The target is the molybdopterin synthase sulfur carrier subunit from Actinomyces: MPPSPETASTAHAESLPETSSESPPETLSVTLRYFAAAAEAAGHPEERLDLPAGTTLAGLREQLAGRDLEMARVIPICSFLVNSVSTPADSLTPLAHGDAVDVLPPFAGG

The starting antibody Fv, with each chain numbered sequentially: VH: QVQLQESGPGLVKPSETLSLTCTVSGFSVSNYFWHWVRQAPGKGLEWLGVILFNALPEYNTPFTSRLTISVDTSKNQFSLKLSSVTAADTAVYYCARSEGGGLNHWGQGTLVTVSS VL: EIVLTQSPDFQSVTPKEKVTITCRASQSVSKYLHWYQQKPDQSPKLLIKHVSKLQSGIPSRFSGSGSGTDFTLTINSLEAEDAATYYCQQSTALSVTFGQGTKLEIK

Every structure and binding outcome described here is computed rather than measured.

What happens with heavy F33Y/V50I/L52Y/E99I, which spans all three heavy CDRs?

Prediction: The variant ranks worse than the starting design, which remains the incumbent. Originally, heavy F33 rests against target A41 and E70, and heavy L52 against target A37 and V74. Tyrosines may crowd this largely nonpolar patch, but the variant cannot be placed reliably, and no single change can be blamed.

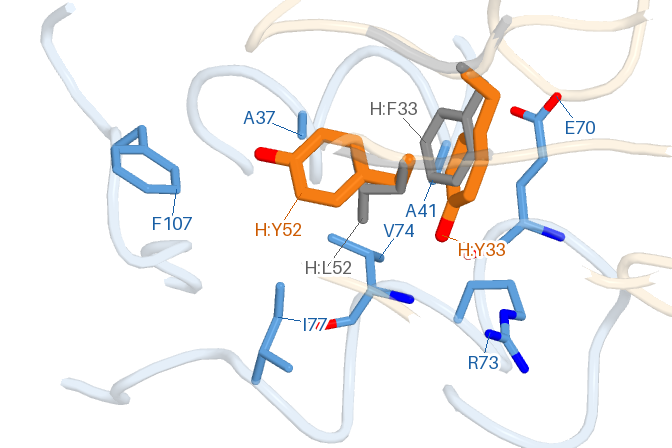
Heavy F33Y/L52Y overlaid on the earlier pose, with old side chains gray, new ones orange and target residues, including A37, A41, E70 and V74, blue. Dashes in these pictures mark polar contacts in a single prediction; a bond that most other predictions lack is treated as absent in the text.

How does heavy P57W fare together with light S91F/A93F?

Prediction: The combination is expected to reduce affinity. In the incumbent's CDR-L3, light S91 shares a backbone hydrogen bond with target L69, while light A93 grazes target D68 and L69. Aromatic rings may not fit here, though their contacts are uncertain.

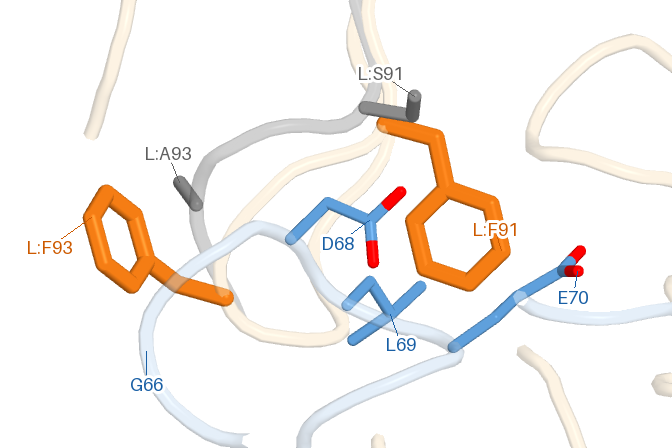
Light S91F/A93F overlaid on the earlier pose, with target G66, D68, L69 and E70.

What about light A93G alone?

Prediction: It ranks about the same and is not kept. Glycine forms a backbone hydrogen bond with target L69, and heavy F53 meets target A108, yet these contacts bring no clear benefit.

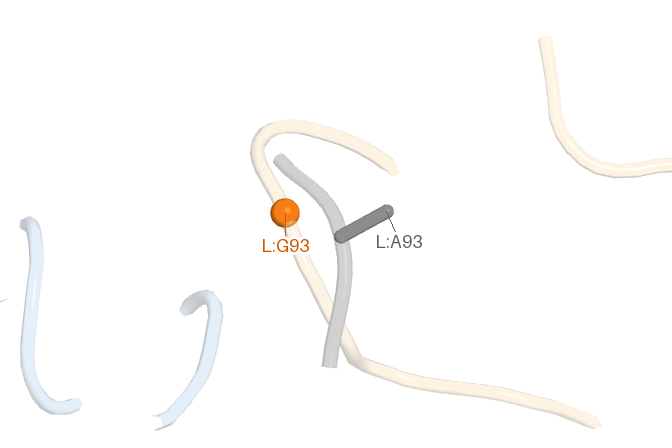
The site of light A93G.

Next door in CDR-L3, what does light T92N do?

Prediction: It is predicted to weaken binding. The threonine only brushes target R67, D68 and L69, and the variant's placement is unclear, so the contacts do not explain the loss.

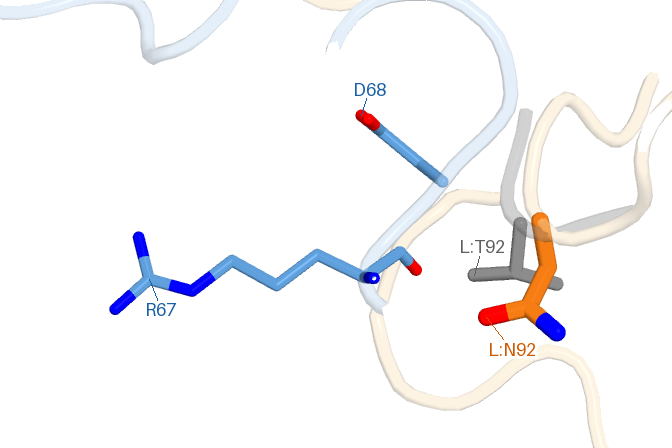
Light T92N with target R67 and D68.

What follows from combining heavy Y32F with light Y32R/S95A?

Prediction: This is a poorer predicted binder, with an uncertain interface. Heavy Y32 originally lies against target E40, and light Y32 against target R67 and D68. Replacing the latter ring with a positive charge beside target R67 may be costly, but that change is not isolated.

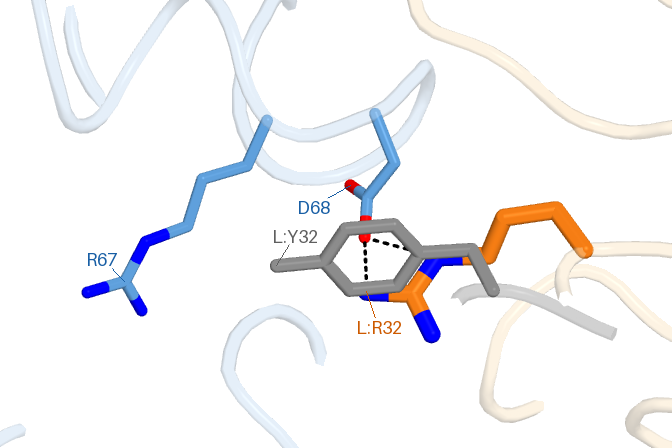
Light Y32R with target R67 and D68.

And if the only change is light S95F, in CDR-L3?

Prediction: The variant ranks worse. Serine makes glancing contact with target L69. A phenyl ring may need more room than is available, although no dependable arrangement emerges to show this.

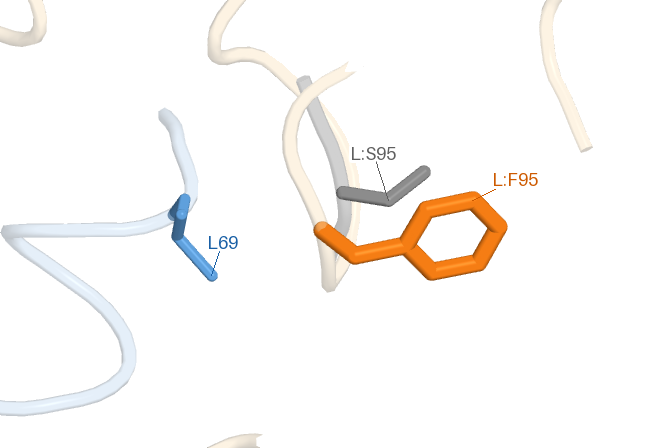
Light S95F with target L69.

How does heavy N31V/F33Y/N54Y/L56E, in CDR-H1 and CDR-H2, compare?

Prediction: These changes are predicted to impair binding. Heavy N31 and N54 are peripheral in the incumbent, whereas heavy F33 sits against the target and the heavy L56 backbone hydrogen-bonds to target R73. Heavy F33Y is again a suspect, but the new contacts are unresolved and any of the changes could matter.

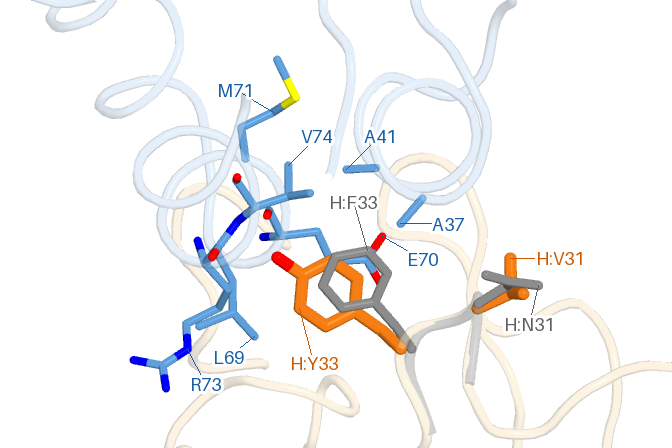
Heavy N31V/F33Y overlaid on the earlier pose, with target residues including A37, A41, E70 and V74.

What comes of heavy S98H with light Y32D/K49S?

Prediction: Affinity is expected to fall. In the incumbent, heavy S98 in CDR-H3 hydrogen-bonds to target E70, while light K49, in the framework, has no lasting contact. Histidine could disrupt that bond, and light D32 could repel target D68, but the modelled complex is too uncertain to tell.

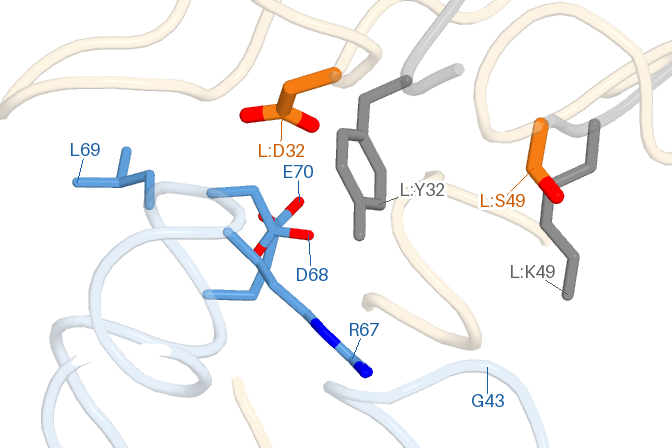
Light Y32D/K49S with target G43, R67, D68, L69 and E70.

What does heavy F33W do by itself?

Prediction: Tryptophan makes a poorer predicted binder, with no well-defined placement. Every variant that enlarges this CDR-H1 ring ranks worse, suggesting that phenylalanine already fills the space beside target A41 and E70.

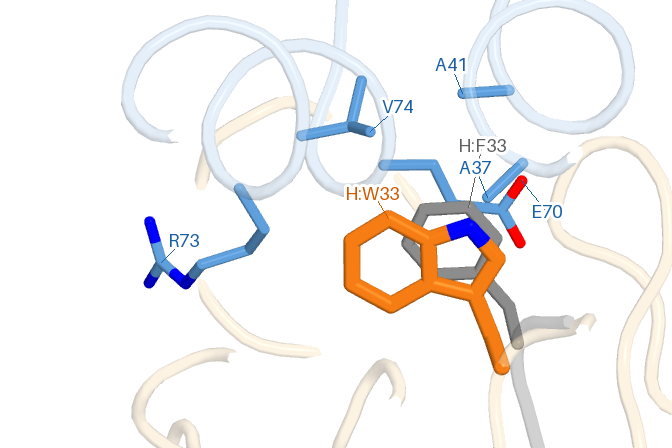
Heavy F33W with target A37, A41, E70, R73 and V74.

In CDR-H2, what is the effect of heavy E58L?

Prediction: It is predicted to strengthen binding, and the variant becomes the incumbent. Glutamate lies against target L69 and forms a salt bridge with target R73. Leucine gives up the bridge and nestles against both residues. Nonpolar contact with leucine and the arginine's hydrocarbon stem may be worth more here than a charge pair, which must pay to shed water.

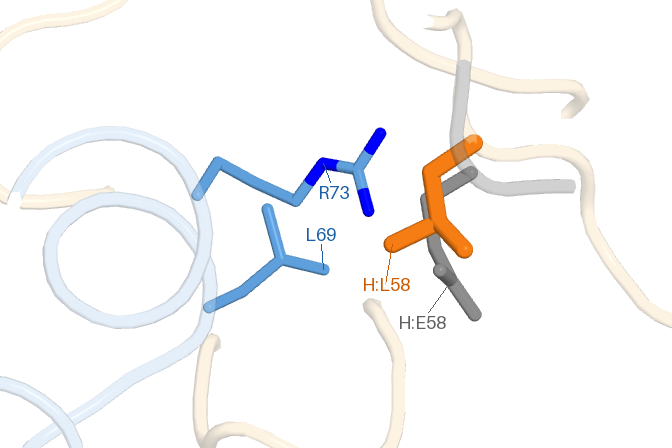
Heavy E58L with target L69 and R73.

On that background, how does heavy V50W fare?

Prediction: It ranks far worse. This CDR-H2 valine only skims target L69, but sparse contact need not mean spare room. Tryptophan may disturb the surrounding side chains, though its position cannot be trusted.

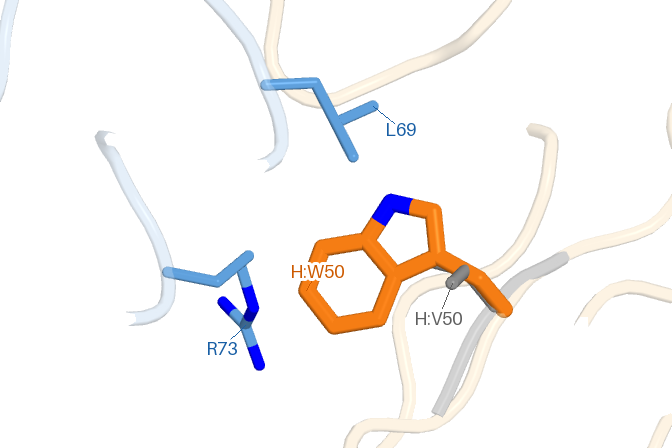
Heavy V50W overlaid on the earlier pose, with target L69 and R73.

What about light K53T, in CDR-L2?

Prediction: Predicted binding is essentially unchanged, and the incumbent stays. Neither lysine nor threonine holds a consistent contact with the target, so this charge seems to matter little.

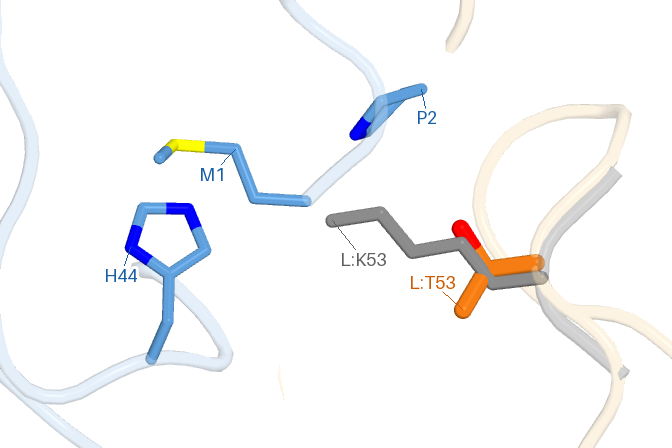
Light K53T with target M1, P2 and H44.

How does light S95M compare with the incumbent?

Prediction: Methionine is expected to reduce affinity. The serine's faint contact with target L69 gives way to an unresolved interface. As with phenylalanine, the side chain may simply be too large, despite being flexible.

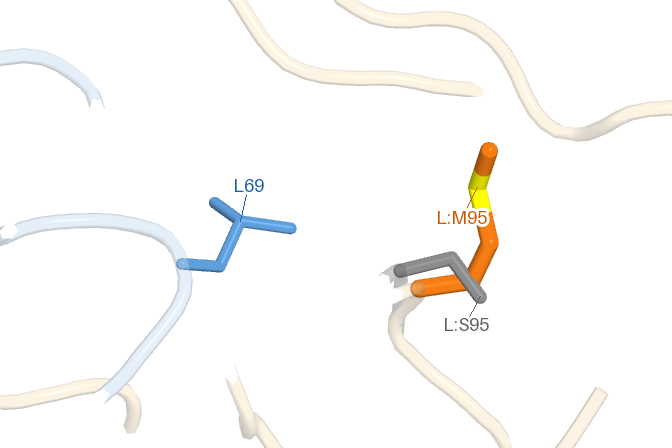
Light S95M with target L69.

What happens with heavy L56P, in CDR-H2?

Prediction: This variant ranks far better and takes over as incumbent. The backbone hydrogen bond to target R73 fades to a slight touch, while light S91 gains packing against target L69. These contacts hardly explain so large a gain. Proline restricts the backbone and may hold the loop in a favorable shape.

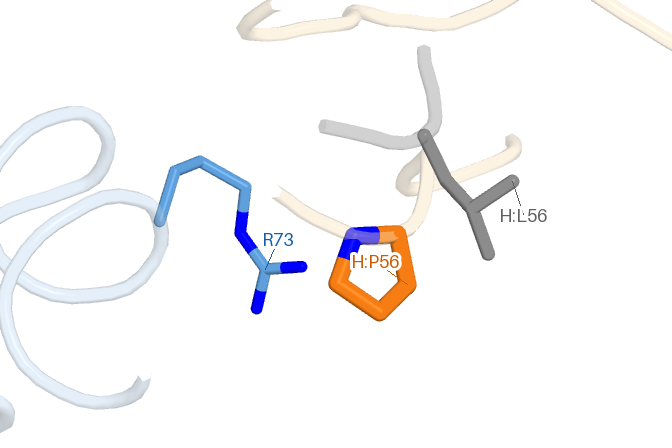
Heavy L56P with target R73.

What results from heavy Y32R/E99R together with light T92G/A93G?

Prediction: The set is expected to enhance affinity and is carried forward. Heavy E99 places a negative charge near target E40, whereas heavy R99 lies against it and forms a salt bridge. Target E40 also gains a bridge to heavy R97 and a backbone hydrogen bond to heavy G100, and heavy R32 preserves the tyrosine's contact with it.

In exchange, light position 92 loses the backbone bond to target L69 that it has in the incumbent, and light position 93 loses its packing against target G66 and D68. Some heavy-chain packing at target R73 and I77 also goes. Turning repulsion into attraction plausibly outweighs these losses, but no change is isolated on this background.

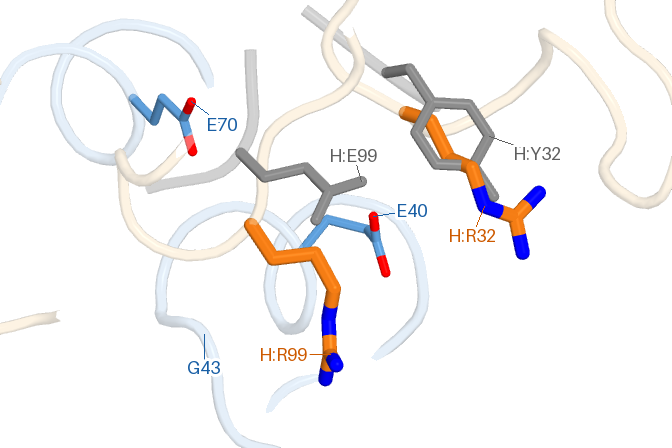
Heavy Y32R/E99R with target E40, G43 and E70.

How does heavy A55V/L103F fare with light L94S?

Prediction: It is a better predicted binder and becomes the incumbent. In CDR-H2, heavy V55 just reaches target R73 and I77, where alanine has no stable contact. Heavy position 103 in CDR-H3 still does not engage the target, and light position 94 in CDR-L3 still grazes target L69. Elsewhere, heavy H35 gains a hydrogen bond to target E70, and heavy N31 loses packing against target A37. The benefit may be indirect and cannot be assigned to one change.

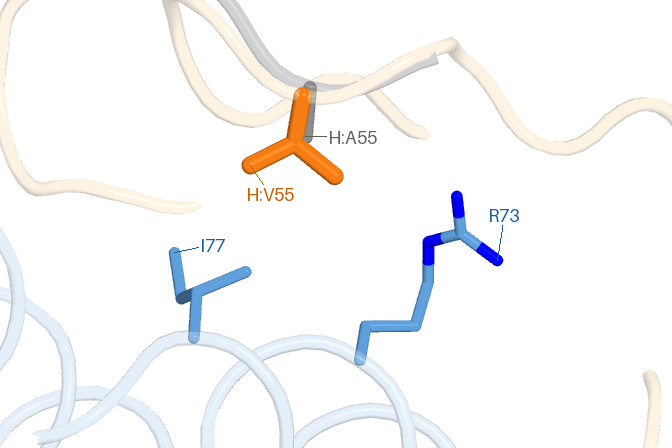
Heavy A55V with target R73 and I77.

What does heavy N54G do in CDR-H2?

Prediction: It ranks level with the incumbent and is not adopted. Neither residue engages the target persistently, which fits the neutral result.

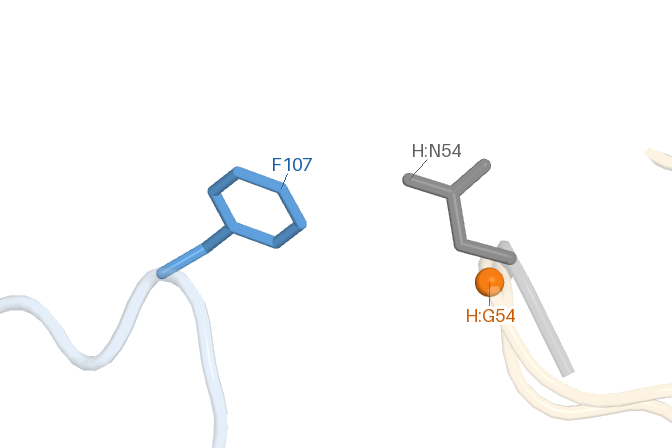
Heavy N54G with target F107.

The best design carries heavy Y32R/A55V/L56P/E58L/E99R/L103F and light T92G/A93G/L94S. It ranks far better than the start and has a confidently predicted interface: VH: QVQLQESGPGLVKPSETLSLTCTVSGFSVSNRFWHWVRQAPGKGLEWLGVILFNVPPLYNTPFTSRLTISVDTSKNQFSLKLSSVTAADTAVYYCARSRGGGFNHWGQGTLVTVSS VL: EIVLTQSPDFQSVTPKEKVTITCRASQSVSKYLHWYQQKPDQSPKLLIKHVSKLQSGIPSRFSGSGSGTDFTLTINSLEAEDAATYYCQQSGGSSVTFGQGTKLEIK

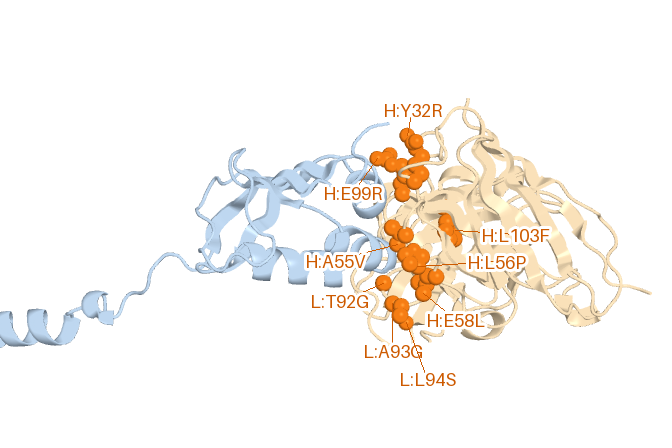
The whole final complex, with the target pale blue, the binder pale orange and side chains that differ from the start as orange spheres.

The predictions favor a binder that meets two acidic residues on the target's helices in different ways. Target E40 suits positive partners, with salt bridges from heavy R97 and R99, packing from heavy R32 and a backbone bond from heavy G100. Target E70 suits hydrogen-bond donors, here heavy H35, S98 and the G101 backbone.

Around these, the predictions favor moderately sized nonpolar side chains: heavy F33 against target A41, heavy L52 against target A37, and heavy L58 against target L69 and R73. Proline is strongly preferred to leucine at heavy position 56, whose backbone again bonds to target R73 in the final model. Light Y32 covers target R67 and D68, and the small light S91 pairs its backbone with that of target L69. The predictions argue against tryptophan at heavy positions 33 and 50, bulk at light position 95, asparagine at light position 92 and, less certainly, a negative charge facing target E40.